Engineer: The target is a periplasmic heavy metal sensor from unclassified Acidobacteriota, possibly just one domain of it. Its site is largely helical, mixing hydrophobic and charged side chains.

Target sequence: MKKVVTAFLLLILLSPAAFPQQNQRELRGRNAVTRRPIEDVVLGFYISQFQQVADVSDEVFAKVLPFLRQFIQERFEITNRRRRALNQIQTLVQRNDSDEEIKRAIQEIDNADSDLQANQKKFLFNIDPFLSPRQQARVRMFQVMSDQRIRQMLDRIQNSGNRQAIPPER

Starting minibinder: MSGNIDILIKMIREGIKETDNPKYMLLIREIIIYTIKHMPVTPEQEKELKELLRKAEEKYERLR

The predicted pose of the binder on its target:
Amino acid sequence: MKKVVTAFLLLILLSPAAFPQQNQRELRGRNAVTRRPIEDVVLGFYISQFQQVADVSDEVFAKVLPFLRQFIQERFEITNRRRRALNQIQTLVQRNDSDEEIKRAIQEIDNADSDLQANQKKFLFNIDPFLSPRQQARVRMFQVMSDQRIRQMLDRIQNSGNRQAIPPER
Amino acid sequence: MSGNIDILIKMIREGIKETDNPKYMLLIREIIIYTIKHMPVTPEQEKELKELLRKAEEKYERLR
Repeated sequence: MKKVVTAFLLLILLSPAAFPQQNQRELRGRNAVTRRPIEDVVLGFYISQFQQVADVSDEVFAKVLPFLRQFIQERFEITNRRRRALNQIQTLVQRNDSDEEIKRAIQEIDNADSDLQANQKKFLFNIDPFLSPRQQARVRMFQVMSDQRIRQMLDRIQNSGNRQAIPPER
Repeated sequence: MSGNIDILIKMIREGIKETDNPKYMLLIREIIIYTIKHMPVTPEQEKELKELLRKAEEKYERLR
């Protein structure tokens, strides 16, 4: 159960090319850089599903929404930190840098992985008081199902150098 | 409920416009397809999502 939620948000890591692809555009985007449109799309996707799946009233959902936004934003920050550490390890290995520098970079990845687990635990801890046990179970099942769905989407994207078949309209 | 889907549509519209990563266009496409197929969208929301789907696919081709 716990590891499923972690895998679920790793799809957001598909943006390592986006940072180098931005080609140092951080110079221009600094004024509005805190907006990351793909993070907002992912958040909107969760917002669109969460209330129905968790079976919560509008009042309860309004209380949950700030924690959901915080959960997504923090997860993006942690995965970006993890991605940078992975890039750093690649550089250190190429340059035959000291074992100590490599060990420190590995520790940064391990810290990020621990933080992903803590991020998910914090989210559930913050929202559970607003939920019945039945709703709490629905949220946990939603996270499992979403992870499987996102993994399927990623697999289709990864495999569709062959132009992933768009499902026929139904 | 319908308002939550309008929020998603707005974020998709902005995401297509402001994101220059082709893999993100593929993710947006998958999200649109899932939403049309599995969510209680109105006919008007479905129409807009299908338009956004075409825009995401066109932008993907420009970026790839």

Analyst: Both the complexes and the binding outcomes here are computed predictions, not measurements. Mutations are always in the binder, and the partners they touch belong to the target. Each trial is compared with the template, the best design so far.

Engineer: What does Pro40Glu do? That loop proline only grazes target Gln52.

Analyst: Predicted binding is essentially unchanged, so the template stays. The glutamate finds no lasting partner, which suggests a peripheral position.

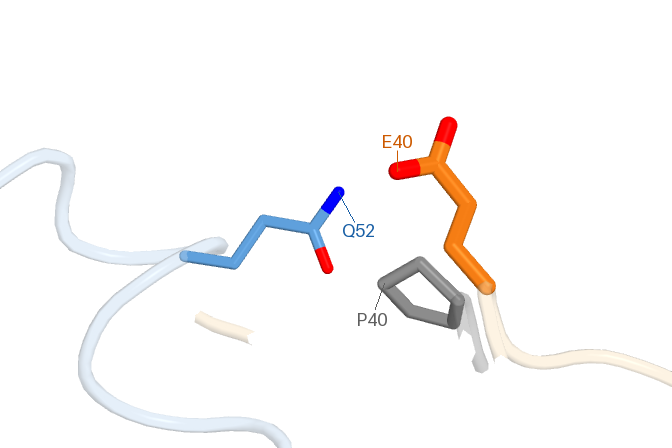
Pro40Glu beside target Gln52, with the old side chain gray, the new one orange and target residues blue. In every panel, a dashed line is a polar contact in that particular model; the discussion ignores those that don't recur across predictions.

Engineer: And Glu14Arg, in helix 1? The glutamate forms a salt bridge with target Arg35.

Analyst: It is expected to help, and becomes the template. Arg14 pairs with target Asp40 instead, and binder Asn4 gains contact with Phe61. A negative charge may be poorly suited to a spot so near Asp40.

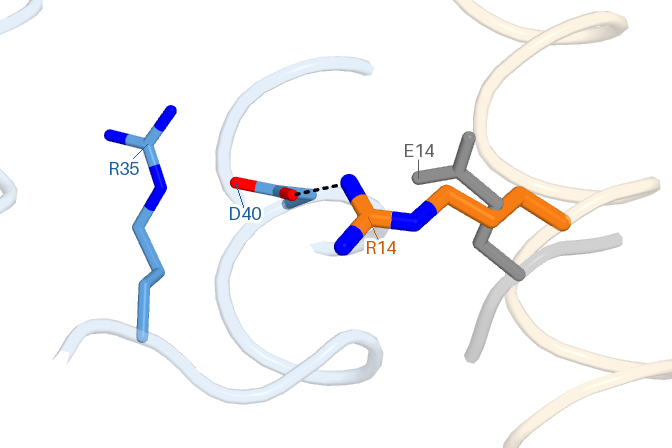
Glu14Arg with target Arg35 and Asp40.

Engineer: In helix 2, Leu27 rests against target Ile38, Met153 and Ile157. What about Leu27Ala?

Analyst: Predicted binding is sharply reduced, and no reliable binding arrangement emerges. Alanine is probably too short to span those hydrophobic side chains.

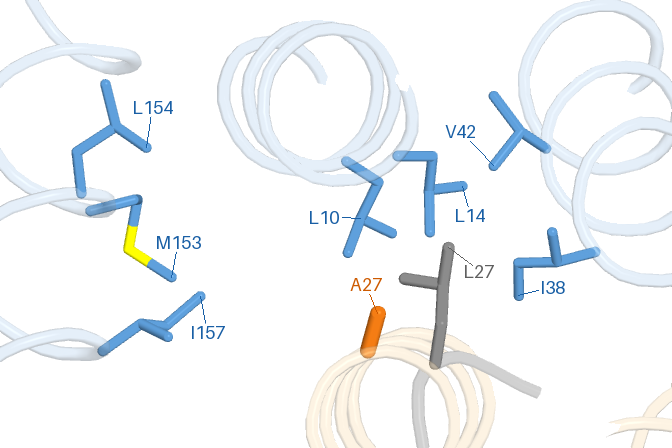
Leu27Ala among target Ile38, Met153 and Ile157.

Engineer: Next is Glu30Phe + Tyr34Phe, also in helix 2. Glu30 touches target Met153 and Ile157 and pairs with Arg156. Tyr34 lies against Phe45, Met153 and Arg149, hydrogen bonding to that arginine.

Analyst: The pair is expected to hurt badly. The binder shifts, leaving Phe30 on target Arg149 and Phe34 on Phe45. Losing the salt bridge and hydrogen bond could explain it, but their effects can't be separated.

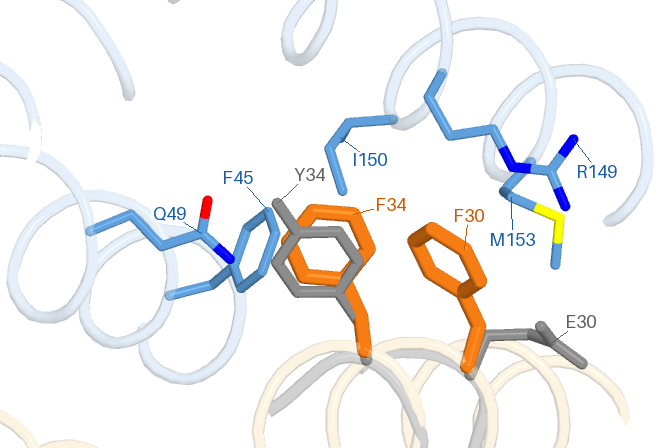
Glu30Phe + Tyr34Phe near target Phe45, Arg149 and Met153, with the old binder superimposed on the new pose.

Engineer: How does Leu27Phe + Ile31Gln fare? Leu27 sits in its hydrophobic cluster, and Ile31, a turn along, touches target Val41 and Phe45.

Analyst: Predicted binding is greatly reduced, and the binder's placement becomes uncertain. A rigid ring may crowd the cluster, an amide may be costly to bury, or both.

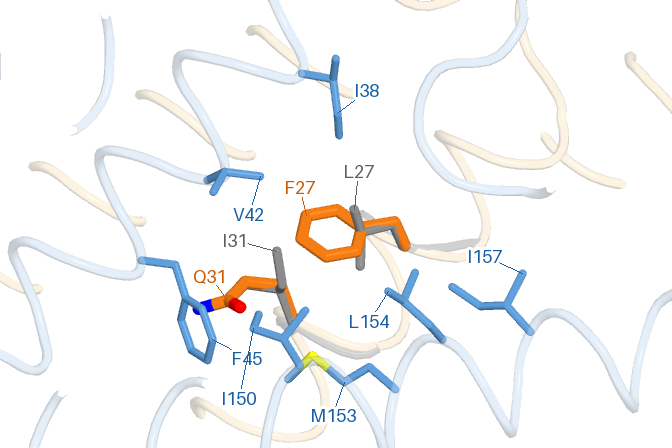
Leu27Phe + Ile31Gln overlaid on the earlier pose, near target Ile38, Phe45 and Met153.

Engineer: Consider Ile12His + Glu30Leu. Ile12, in helix 1, brushes target Val41, while Glu30 holds the bridge to Arg156.

Analyst: Together they are expected to hurt severely, with no dependable pose. Leucine cannot pair with arginine, a plausible cause, though histidine might also disturb the binder's own packing.

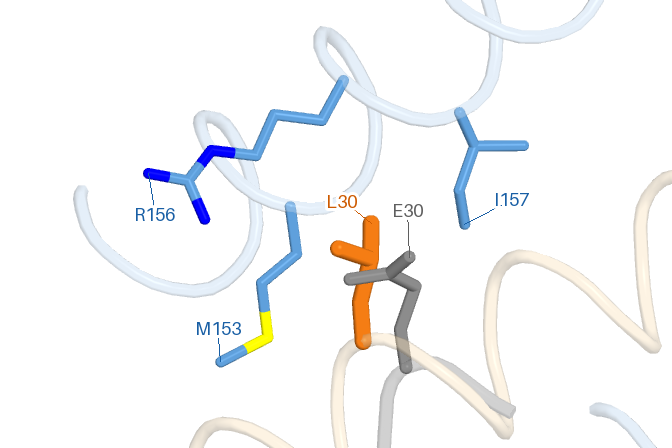
Glu30Leu with target Met153, Arg156 and Ile157.

Engineer: What of Gly15Ile? This helix 1 glycine makes only glancing contact with target Pro37 and Val41.

Analyst: Predicted binding is much reduced, and the complex is no longer well defined. The helix probably passes too close to the target for a branched side chain. Light contact need not mean spare room.

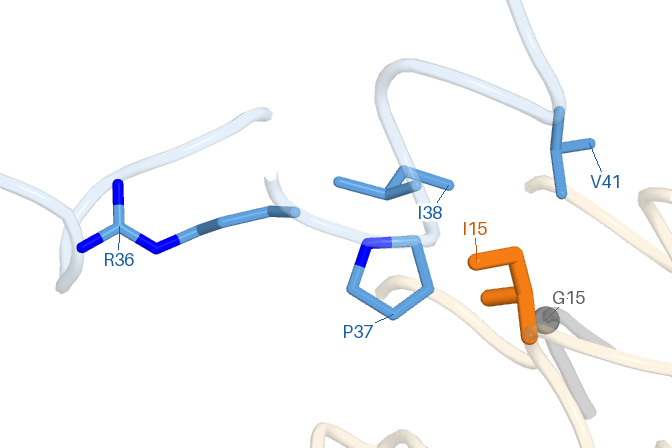
Gly15Ile overlaid on the earlier pose, beside target Pro37, Ile38 and Val41.

Engineer: And Leu27Lys, at the leucine facing target Ile38, Met153 and Ile157?

Analyst: That is expected to hurt greatly, and the binder finds no convincing placement. Lysine has the length, but burying its charge among hydrophobic groups is likely expensive.

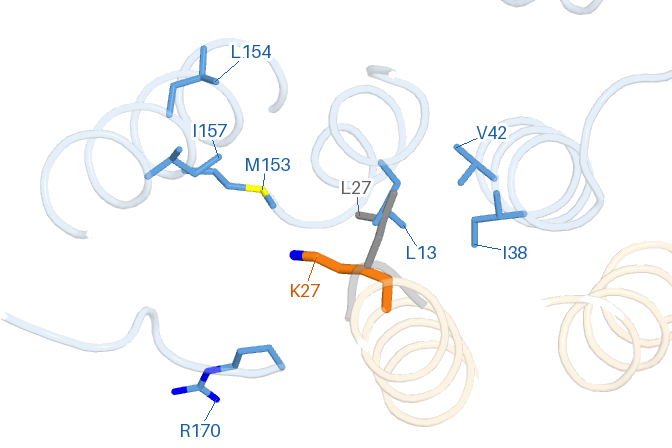
Leu27Lys among target Ile38, Met153 and Ile157.

Engineer: Arg14 is paired with target Asp40. What happens with Arg14Gln?

Analyst: Predicted binding is about unchanged, and the template keeps arginine. Glutamine has no steady partner, the pose shifts, and binder Asn4 leaves Phe61. So the earlier gain may owe more to removing glutamate than to forming the new salt bridge.

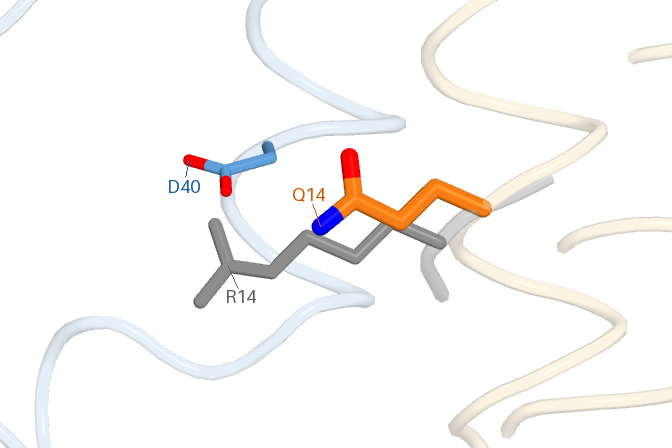
Arg14Gln beside target Asp40.

Engineer: Take Leu26Trp + Tyr34Phe. Leu26, in helix 2, touches target Ile157, and Tyr34 meets Phe45, Arg149 and Met153.

Analyst: Predicted binding is reduced. Trp26 hardly reaches Ile157, while Phe34 touches target Phe45 and Thr6 but loses Arg149 and Met153. Binder Leu27 and Glu30 also lose packing. Either the added bulk or the missing hydroxyl could be loosening helix 2 from the target.

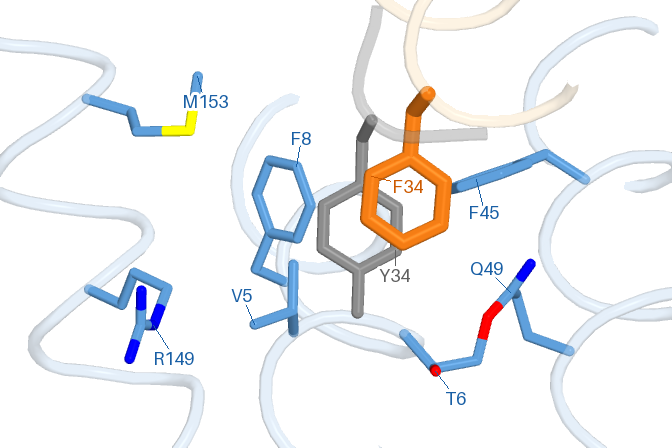
Tyr34Phe with target Thr6, Phe45, Arg149 and Met153.

Engineer: What about Ile12Trp + Lys23Phe? Ile12 skims target Val41, and Lys23, early in helix 2, skims Ile157.

Analyst: This trial is expected to hurt a great deal, and yields no trustworthy pose. Such faint original contacts don't explain it, although tryptophan might be too large for its surroundings.

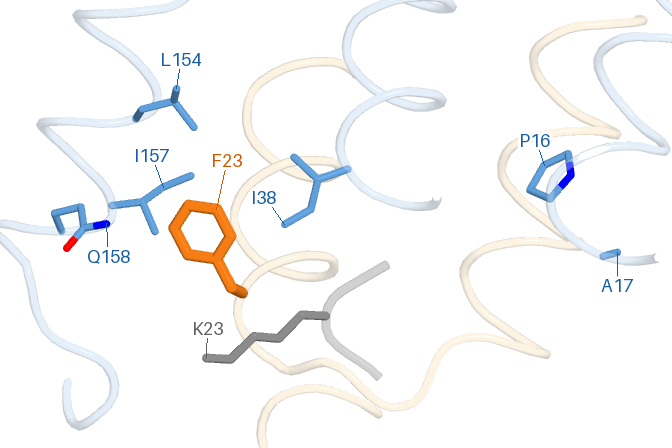
Lys23Phe near target Leu154, Ile157 and Gln158.

Engineer: Then Ile12Glu + Glu30Ile, changing the residue beside target Val41 and the partner of Arg156?

Analyst: Predicted binding is strongly reduced. The binder sits differently, with Glu12 bridging to target Arg69 and Ile30 against Asp40 and Leu43. Glu30 may help set the original orientation, but the accompanying mutation clouds that inference.

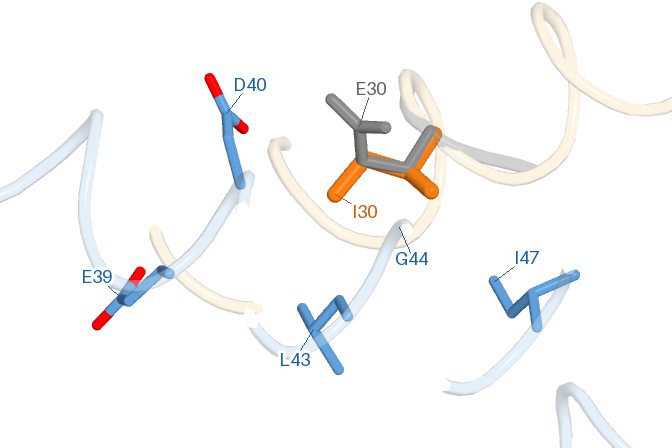
Glu30Ile near target Asp40 and Leu43, with the old binder superimposed on the new pose.

Engineer: Next is Met39Gln + Leu53Lys. Met39, in a loop, touches target Ser48 and Gln49. Leu53, in helix 3, has no stable target contact.

Analyst: Predicted binding is improved, and both enter the template. Gln39 hydrogen bonds to Ser48, and Lys53 forms a salt bridge with Glu169 in the target's C-terminal tail. Binder Ile33 also meets Glu169, while Arg29 touches Ile166 and bonds to the Pro167 backbone. Recruiting the tail may be the benefit, though neither mutation is isolated.

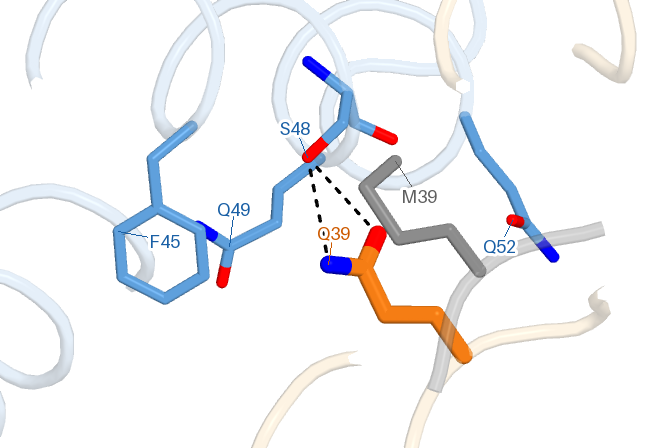
Met39Gln with target Ser48 and Gln49.

Engineer: How about Met1Ser + Tyr34Trp? The terminal methionine lies on target Gln52, and the tyrosine on Phe45, Met153 and its hydrogen-bond partner Arg149.

Analyst: These are expected to help, and both are carried forward. Ser1 makes no steady contact. Trp34 keeps the tyrosine's packing partners and adds Gln49, without the hydrogen bond. Binder Gln39 loses its bond to Ser48, and Met11 leaves Val41. The broader ring plausibly outweighs these losses, but serine may contribute.

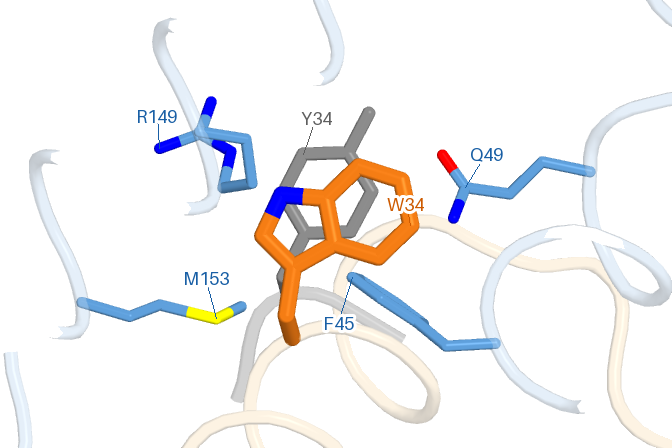
Tyr34Trp among target Phe45, Gln49, Arg149 and Met153.

Engineer: And Met11Glu + Trp34Tyr? Met11, in helix 1, rests on target Asp40, and Trp34 has the contacts you just described.

Analyst: That combination is expected to hurt. Glu11 touches Val41 and Asp40, bringing like charges together. Tyr34 lacks the Gln49 contact, and binder Asn4 and Ile7 leave Ile47. Repulsion and the smaller ring could both matter, even with the Gln39 hydrogen bond restored.

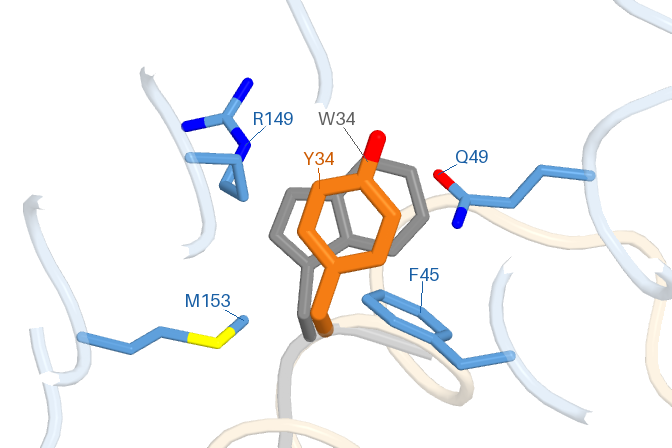
Trp34Tyr among target Phe45, Gln49, Arg149 and Met153.

Engineer: What does Tyr24Gln + Lys37Glu do? Both are in helix 2, with Tyr24 against target Ile38 and Lys37 just reaching Arg170.

Analyst: It leaves predicted binding roughly unchanged, so neither is kept. Gln24 still touches Ile38, Glu37 has no regular partner, and some tail contacts rearrange. An aromatic ring seems dispensable at position 24.

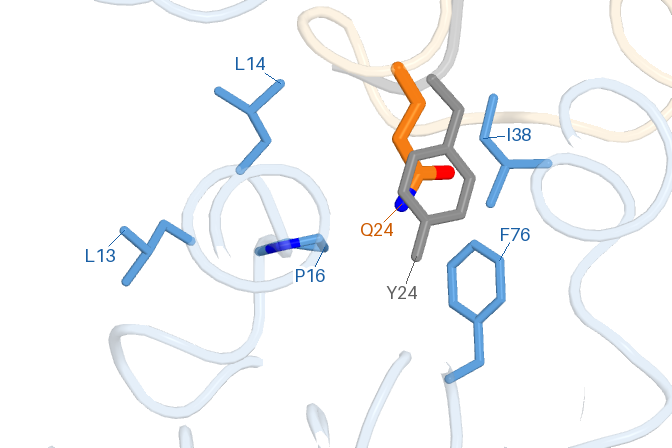
Tyr24Gln beside target Ile38.

Engineer: Consider Leu8Ala + Leu27Asp. Leu8, in helix 1, covers target Gly44, Phe45 and Ser48. In this template Leu27 touches Ile157.

Analyst: Predicted binding is heavily reduced. The pose shifts, Ala8 retains only Gly44, Asp27 has no lasting contact, and binder Trp34 loses Met153. Stripping hydrophobic surface from both helices is the likely cause.

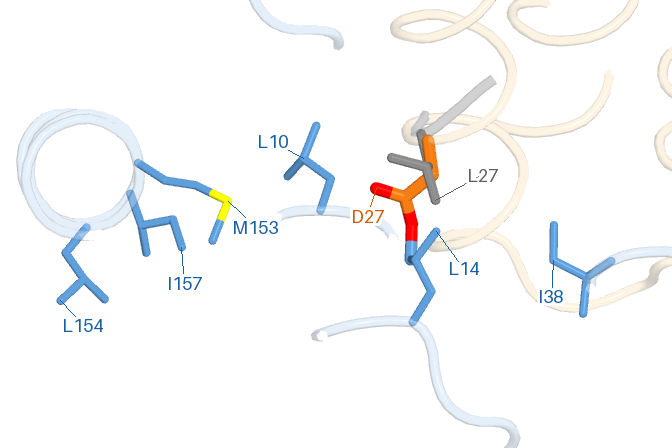
Leu27Asp with target Ile38, Met153 and Ile157.

Engineer: What about Asn4Leu + Lys59Trp? Asn4, in helix 1, touches target Ile47 and hydrogen bonds to Gln51. Lys59, in helix 3, has no steady target partner.

Analyst: They are expected to hurt. Leu4 meets Ile47 and Phe61 but cannot make the hydrogen bond, and binder Ile7 loses Ile47. Trp59 stays unengaged. The lost bond may matter, though tryptophan could also affect the binder's fold.

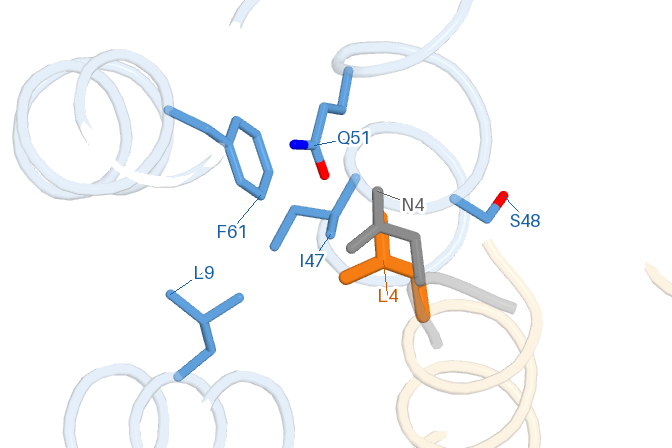
Asn4Leu near target Ile47, Gln51 and Phe61.

Engineer: And Lys23Phe + Ile31Met? Lys23 lightly brushes target Ile157 and Gln158, while Ile31 sits against Phe45.

Analyst: Predicted binding is effectively unchanged, and the template stands. Phe23 reaches target Ala18, Phe19, Leu154 and Ile157, while Met31 keeps Phe45 and adds Met153. The contacts don't explain why no gain follows. Tolerance of Phe23 here does point toward Ile12Trp as the problem in their earlier pairing.

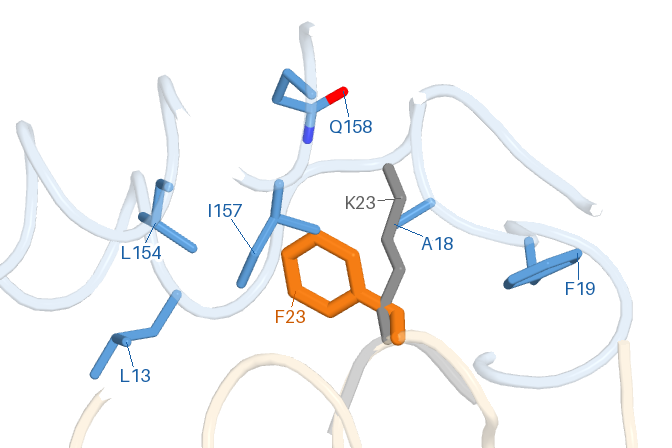
Lys23Phe with target Ala18, Phe19, Leu154 and Ile157.

Engineer: Which design comes out best overall?

Analyst: The one carrying Met1Ser + Glu14Arg + Tyr34Trp + Met39Gln + Leu53Lys. Its predicted binding is greatly improved over the start, and its interface is modelled with confidence.

Final sequence: SSGNIDILIKMIRRGIKETDNPKYMLLIREIIIWTIKHQPVTPEQEKELKELKRKAEEKYERLR

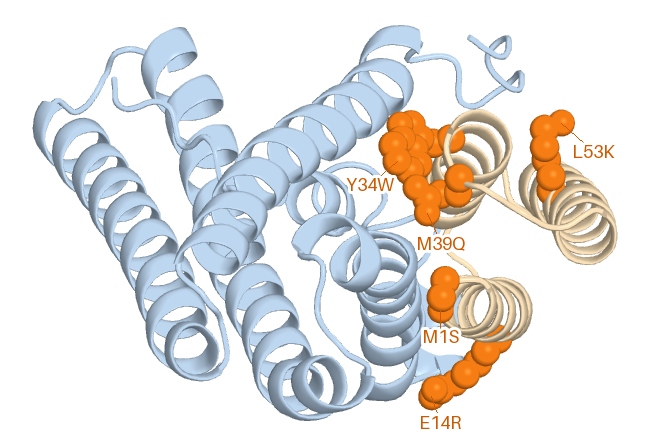
The whole final complex, with the target pale blue, the binder pale orange and side chains that differ from the start as orange spheres.

Engineer: So what does this target want from a binder?

Analyst: The predictions favor a hydrophobic center on binder helices 1 and 2. The clearest case is Leu27, facing target Ile157, where alanine and lysine each cost a great deal alone. Paired mutations suggest keeping leucine at 8 and a nonpolar residue such as isoleucine or methionine at 31, both against target Phe45. They also favor tryptophan at 34, spanning Phe45, Gln49, Arg149 and Met153.

Around that center, the favored designs match polar partners: binder Asn4 with target Gln51, Glu30 with Arg156, and Lys53 with Glu169 in the tail, although that evidence also comes from paired mutations. At binder position 14, arginine or glutamine appears preferable to glutamate.

The predictions argue against bulk at binder Gly15 and charge at 27. Less directly, they discourage an acid at 11, beside target Asp40, and replacing binder Ile12, since every trial changing it is expected to hurt badly. Positions 23, 24, 37 and 40 look more tolerant, and extra contacts alone do not guarantee better predicted binding.